# Side-chain replacements in a nanobody against an EFTu-like domain

The binder, a nanobody, covers a surface of beta strands and adjoining loops that mixes nonpolar, polar and charged side chains. The target is a translation elongation factor EFTu-like domain-containing protein from the Patescibacteria group, possibly just one domain of it. All structures and outcomes here are computed predictions, unverified by measurement.

Target: MVEKKETTPGEEIGKVIHYFGKAMVAVVRLTGNLAVGDTVKIMRDEEEREEKVESMQVDHQPVESGKAGDEVAIKVSSPTKEGAVVYKIA

Starting binder: QVQLVESGGGLVQPGGSLRLSCAASGFTFDDSDMGWYRQAPGKQRELVARFYDDGNTRYADSVKGRFTISGDNAKNTVYLQMNSLKPEDTAVYYCNAAQLPFSGPLKVEEYWGQGTQVTVSS

Backbone model:
Amino acid sequence: MVEKKETTPGEEIGKVIHYFGKAMVAVVRLTGNLAVGDTVKIMRDEEEREEKVESMQVDHQPVESGKAGDEVAIKVSSPTKEGAVVYKIA
Amino acid sequence: QVQLVESGGGLVQPGGSLRLSCAASGFTFDDSDMGWYRQAPGKQRELVARFYDDGNTRYADSVKGRFTISGDNAKNTVYLQMNSLKPEDTAVYYCNAAQLPFSGPLKVEEYWGQGTQVTVSS
Repeated sequence: MVEKKETTPGEEIGKVIHYFGKAMVAVVRLTGNLAVGDTVKIMRDEEEREEKVESMQVDHQPVESGKAGDEVAIKVSSPTKEGAVVYKIA
Repeated sequence: QVQLVESGGGLVQPGGSLRLSCAASGFTFDDSDMGWYRQAPGKQRELVARFYDDGNTRYADSVKGRFTISGDNAKNTVYLQMNSLKPEDTAVYYCNAAQLPFSGPLKVEEYWGQGTQVTVSS
């Protein structure tokens, strides 16, 4: 099994524009669709992580999905810095 | 309890400037954002500018280059410097603050000021 590919892990659907470090919440500006239950890969430089989207907010309100142009807040399991690229993989 | 107090609104001629302030009490800047929204009669409330707790900012396209948001974490205060004001900037401007809790499901605690009127008219 290939350890790691240099190709993108899926469809790019956004970029992290802010990170709340204590709450561990990333704000993602979407360029594609994302829904609660989707799995994303978040990549910056040489770091990559998978996160399952268990909840989402747009403009501080809970939503079940987001679309291009939305800024969505999602809970993440590890530090996630501004500039990271978000890909949908499932 | 969180309270947001806006100040600095008023009547100004086109091309003029105003500086809005919003002081928060009972609120800490950690894992928060503060910002300014505005609502003109008959229109939906819209984001004007947002200030994140790390100093990052966002602006509505209609105000970029004319308005500047800034913050003073030590005073729990954000400011909106409004330059080159136009009649279409006339609105009630509301301070908004949002705080994220450290644990549990994603829940944002959101707070609003009472609003301050800005009128740009000859």

Numbering runs sequentially along each chain and follows no antibody scheme. Each step makes one replacement in the parent, the best design so far. CDR1, CDR2 and CDR3 are the nanobody's binding loops.

## Step 1: aspartate 31 to leucine

Binder Asp31, in CDR1, rests against target Phe20 and Lys22 and hydrogen-bonds to the backbone of Gly21, Lys22 and Ala23. True or false: leucine here weakens predicted binding.

Result: True, predicted binding is weaker, and the parent stays. The variant has no reliable pose. Leucine's side chain cannot hydrogen-bond, so an anchor on this target loop is probably lost.

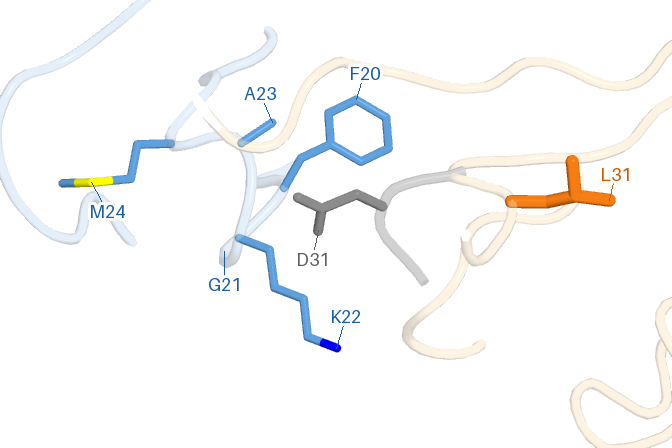
Aspartate 31 to leucine, laid onto the parent's pose near target Phe20 to Met24, with the old side chain gray, the new one orange and target residues blue. Throughout, dashed lines are the polar contacts of just the one model drawn; the discussion ignores those that don't recur across predictions.

## Step 2: leucine 100 to tryptophan

Binder Leu100, in CDR3, lies against target Phe20, Ala23 and Val25. What would you expect from tryptophan?

Result: Expect stronger binding, probably. Trp100 is carried forward. It keeps Phe20 and Val25, leaves Ala23, and reaches Gln57, His60 and Ala73. The broad ring likely fills space that leucine leaves open. Elsewhere, binder Asn96 gains a hydrogen bond to target His60, Leu106 meets target Ser55, and Asp30 stops packing against target Lys22.

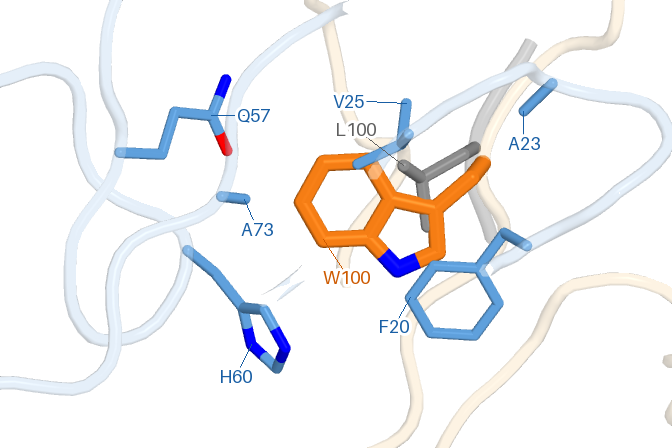
Leucine 100 to tryptophan, with target Phe20, Ala23, Val25, Gln57, His60 and Ala73.

## Step 3: tyrosine 52 to alanine

Binder Tyr52, in CDR2, sits against target His18 and Phe20. How would you characterise the effect of alanine?

Result: Very unfavourable: predicted binding suffers greatly, and Tyr52 stays. No dependable pose emerges. A methyl group probably cannot replace the tyrosine ring's contact with the two target rings.

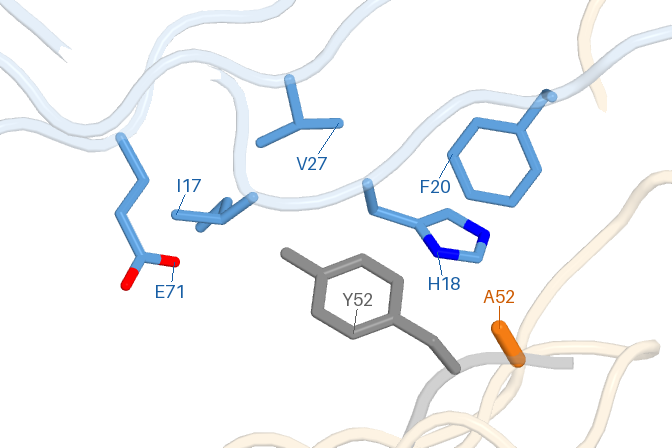
Tyrosine 52 to alanine, with target Ile17, His18, Phe20, Val27 and Glu71.

## Step 4: aspartate 31 to isoleucine

Binder Asp31 still touches target Phe20 and Lys22 and bonds to the backbone from Gly21 to Ala23. Is isoleucine likely to harm binding?

Result: Yes, it is predicted to be very harmful, so Asp31 stays. Again the pose is uncertain. Both nonpolar replacements fare worse, which suggests that this site needs aspartate's hydrogen bonds.

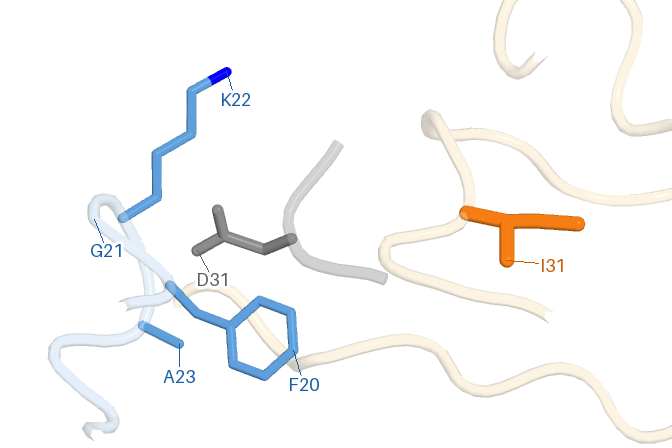
Aspartate 31 to isoleucine, laid onto the parent's pose near target Phe20 to Ala23.

## Step 5: phenylalanine 102 to leucine

Binder Phe102, in CDR3, leans on target Lys22. Would you tag the leucine variant better, worse or tie?

Result: A predicted tie, and Phe102 stays. Leucine also touches Lys22, so this contact seems not to require a ring. Binder Asn56 gains a hydrogen bond to the backbone of target Ile17, while Glu110 loses one to target Gln61.

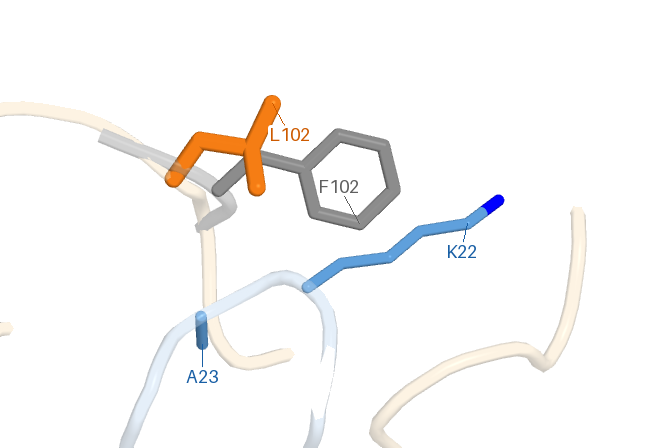
Phenylalanine 102 to leucine, with target Lys22 and Ala23.

## Step 6: asparagine 96 to serine

Binder Asn96, at the base of CDR3, hydrogen-bonds to target His60. True or false: serine weakens predicted binding.

Result: False; predicted binding barely shifts, and Asn96 stays. Serine makes no lasting target contact. The bond may be dispensable because several other binder residues hold His60.

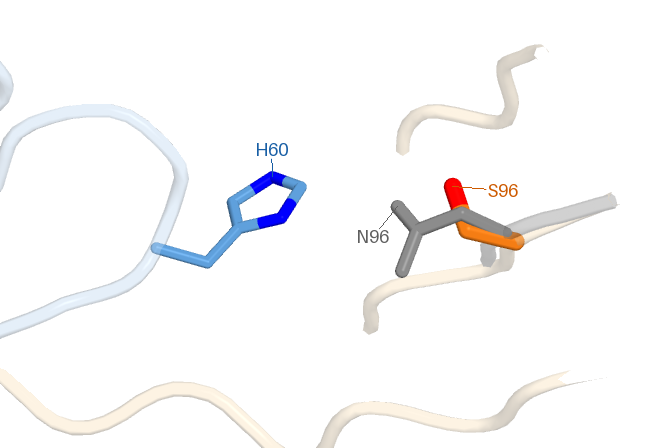
Asparagine 96 to serine, with target His60.

## Step 7: valine 108 to arginine

Binder Val108, in CDR3, also contacts target His60. What would you expect from arginine?

Result: Expect much weaker binding, likely. Val108 stays. The variant cannot be placed with confidence. A long, positively charged side chain may be hard to accommodate among the residues surrounding His60.

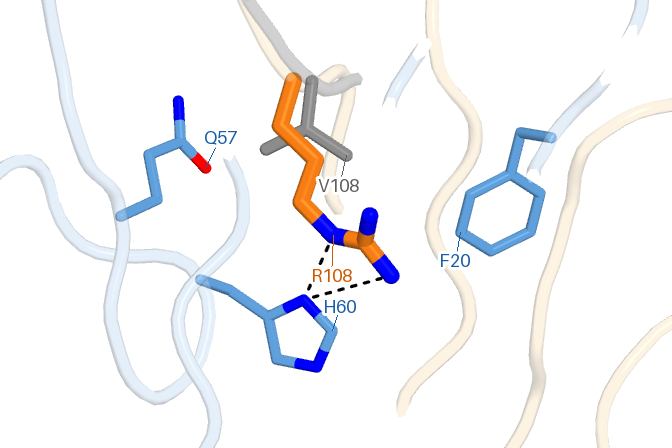
Valine 108 to arginine, with target Phe20, Gln57 and His60.

## Step 8: arginine 58 to asparagine

Binder Arg58, in CDR2, lies against target Glu71 and forms a salt bridge with it, close to the similarly charged target Arg29. How would you characterise the effect of asparagine?

Result: Unfavourable: predicted binding suffers, and Arg58 stays. The binder adopts a different pose, with Asn58 touching target Lys81 and hydrogen-bonding to Arg44 and the Glu82 backbone. The salt bridge probably helps set the original orientation, outweighing any repulsion from Arg29.

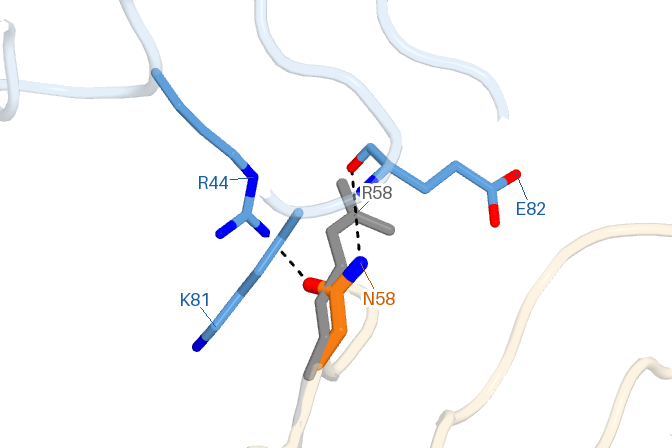
Arginine 58 to asparagine, with the parent laid onto the new pose near target Arg44, Lys81 and Glu82.

## Step 9: proline 101 to leucine

Binder Pro101, in CDR3, only grazes target Ala23. Is leucine likely to harm binding?

Result: No, it is predicted to be beneficial, and Leu101 is carried forward. It merely brushes Ala23 and Lys75, so direct contacts do not explain the gain. Removing proline's backbone constraint may let the loop settle better.

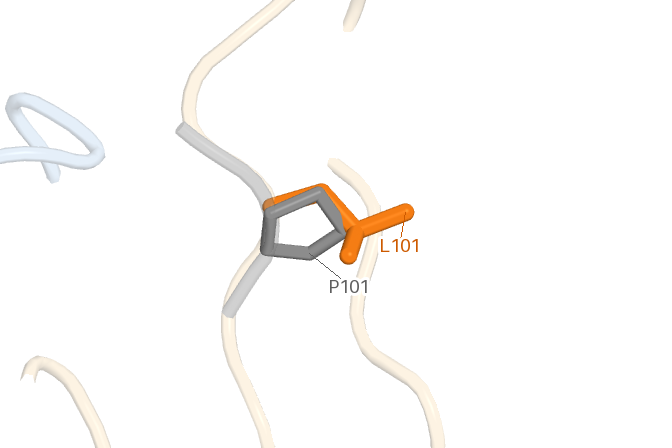
Proline 101 to leucine, with no target residue close enough to be drawn.

## Step 10: leucine 106 to aspartate

Binder Leu106, in CDR3, nestles against target Val25, Ser55, Met56, Gln57 and Ile74, and makes a backbone hydrogen bond with Gln57. Is the aspartate variant better, worse or a tie?

Result: Worse, by prediction, and Leu106 stays. Aspartate keeps only a faint contact with Gln57, although binder Asp30 packs against target Lys22 again. A short, charged side chain probably suits this partly nonpolar patch poorly.

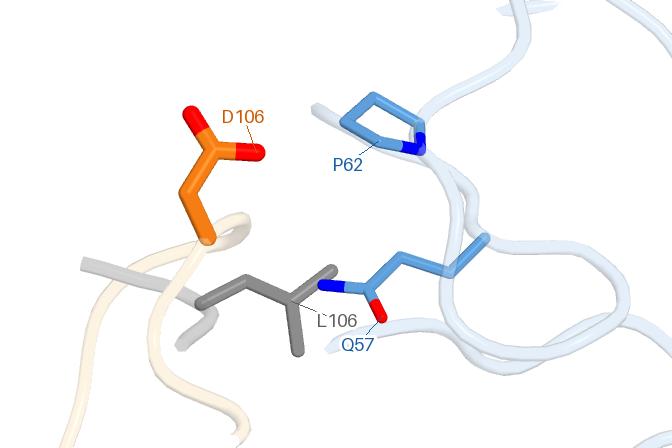
Leucine 106 to aspartate, with the parent laid onto the new pose near target Gln57 and Pro62.

## Step 11: aspartate 33 to asparagine

Binder Asp33, in CDR1, hydrogen-bonds to target His60. True or false: asparagine weakens predicted binding.

Result: False; predicted binding hardly changes, and Asp33 stays. Asparagine keeps the bond, so the charge appears unnecessary. Binder Tyr37 now touches and hydrogen-bonds to target Asp59, while Glu110 loses its bond to target Gln61.

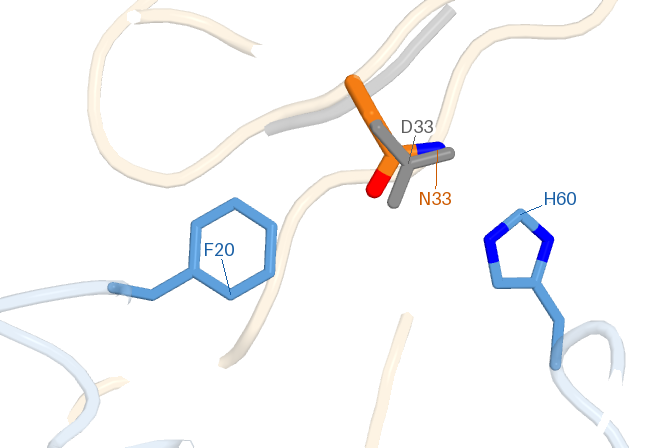
Aspartate 33 to asparagine, with target Phe20 and His60.

## Step 12: leucine 106 to phenylalanine

Binder Leu106 still contacts target Val25, Ser55, Met56, Gln57 and Ile74. What would you expect from phenylalanine?

Result: Expect weaker binding, likely. Leu106 stays. The ring touches Val25, Gln57 and Lys75 but loses Ser55, Met56, Ile74 and the backbone bond with Gln57. Binder Phe102 also reaches target Lys75, and Asn56 bonds to the backbone of target Ile17. Shape seems to matter here as well as nonpolar character.

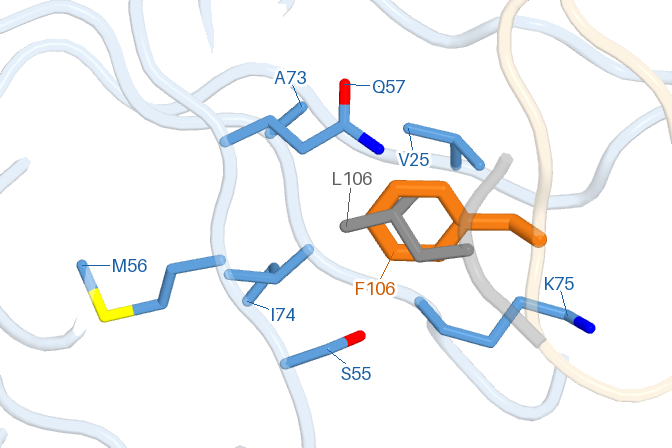
Leucine 106 to phenylalanine, with target Val25, Ser55 to Gln57 and Ala73 to Lys75.

## Step 13: aspartate 30 to glutamate

Binder Asp30, in CDR1, forms a salt bridge with target Lys22. How would you characterise the effect of glutamate?

Result: Neutral: predicted binding is essentially unaltered, and Asp30 stays. Glutamate keeps the bridge and also packs against Lys22. The flexible lysine can probably accommodate either length of acid.

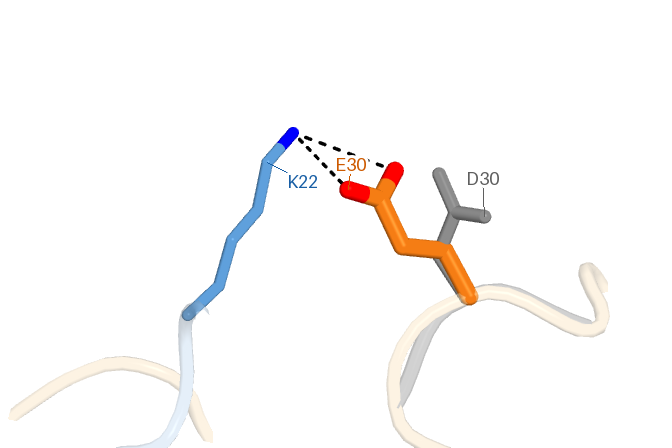
Aspartate 30 to glutamate, with target Lys22.

## Step 14: leucine 101 to phenylalanine

Binder Leu101 lightly touches target Ala23 and Lys75. Is phenylalanine likely to harm binding?

Result: No, it is predicted to help, and Phe101 is carried forward. The ring only skims Ala23. Binder Leu106 gains contact with target Lys75 but loses its backbone bond with Gln57, and Phe102 leaves target Lys22. These contacts do not clearly explain the gain, which may come from a shift in the loop.

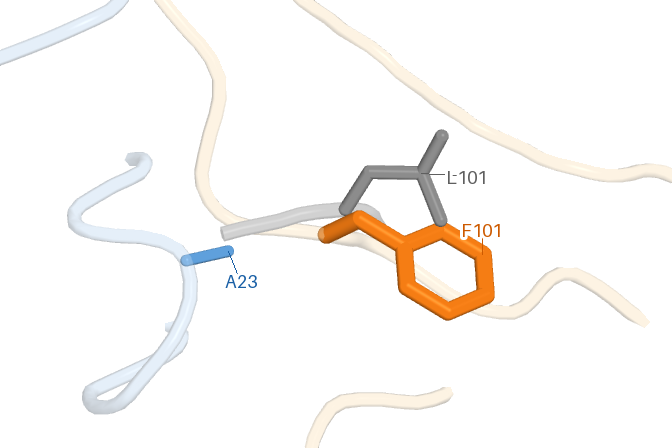
Leucine 101 to phenylalanine, with target Ala23.

## Step 15: leucine 106 to phenylalanine, with Phe101 present

Binder Leu106 now lies against target Val25, Ser55, Met56, Gln57, Ile74 and Lys75. In this parent, is the phenylalanine variant better, worse or a tie?

Result: Far worse, by prediction, and Leu106 stays. The ring adds Ala73 but again loses Ser55 and Met56. Binder Arg50 gains a hydrogen bond to target His60, and Asp53 loses contact with target Phe20. In both parents, the rigid ring seems to fit less well than branched leucine.

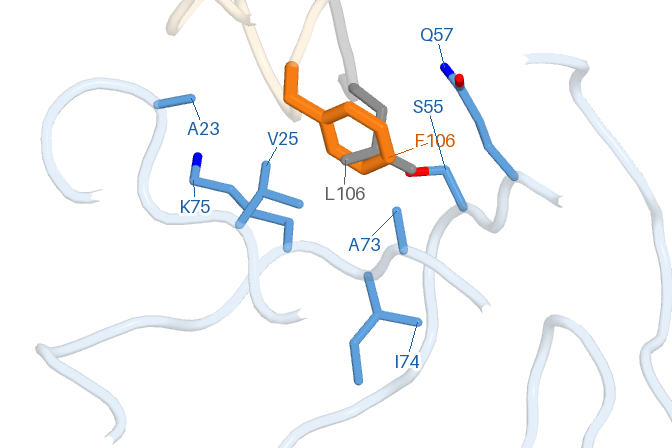
Leucine 106 to phenylalanine, with target Ala23, Val25, Ser55, Gln57 and Ala73 to Lys75.

## Step 16: glycine 104 to arginine

Binder Gly104, in CDR3, makes slight contact with target Lys75. True or false: arginine weakens predicted binding.

Result: False; predicted binding stays about level, and Gly104 remains. Arginine only grazes target Glu54, so it probably points mostly into solvent. Binder Leu106 regains its backbone bond with target Gln57 and reaches Ala73, while Ser103 loses a backbone bond with target Lys75.

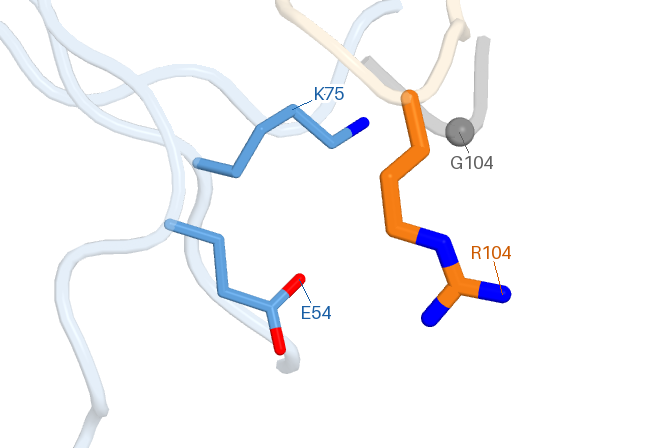
Glycine 104 to arginine, with target Glu54 and Lys75.

## The final design

The best design comes from step 14 and differs from the start by leucine 100 to tryptophan and proline 101 to phenylalanine. It is predicted to bind far better than the starting nanobody, with moderate confidence in the modelled interface.

Final binder: QVQLVESGGGLVQPGGSLRLSCAASGFTFDDSDMGWYRQAPGKQRELVARFYDDGNTRYADSVKGRFTISGDNAKNTVYLQMNSLKPEDTAVYYCNAAQWFFSGPLKVEEYWGQGTQVTVSS

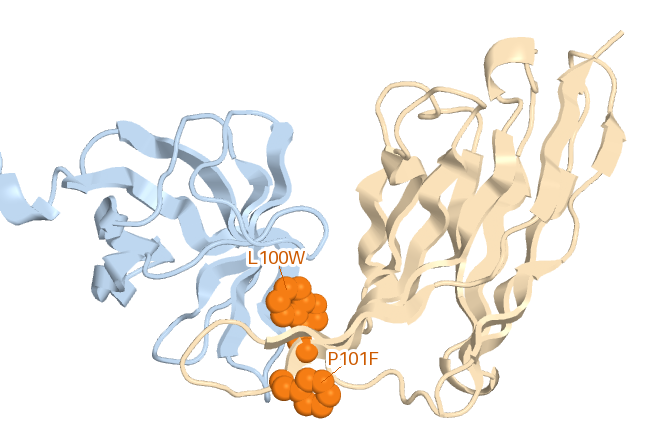
The final complex, with the target pale blue, the binder pale orange and side chains that differ from the start as orange spheres.

## What this target wants from a binder

The predictions favour a large aromatic at binder position 100, spanning target Phe20, Val25 and His60, with leucine at 106 against Val25 and the stretch from Ser55 to Gln57. They also favour Asp31 on the backbone of the target's Gly21 to Ala23 loop, Tyr52 against target His18 and Phe20, Arg58 paired with target Glu71, and compact Val108 beside target His60. At 101, phenylalanine is favoured over leucine and leucine over proline, apparently for indirect reasons.

Binder positions 30, 33, 96, 102 and 104 each tolerate the one alternative tried. The predictions argue against nonpolar replacements at 31, stripping the ring from 52, trading the charge at 58 for asparagine, placing arginine at 108, and putting either an acid or an aromatic ring at 106.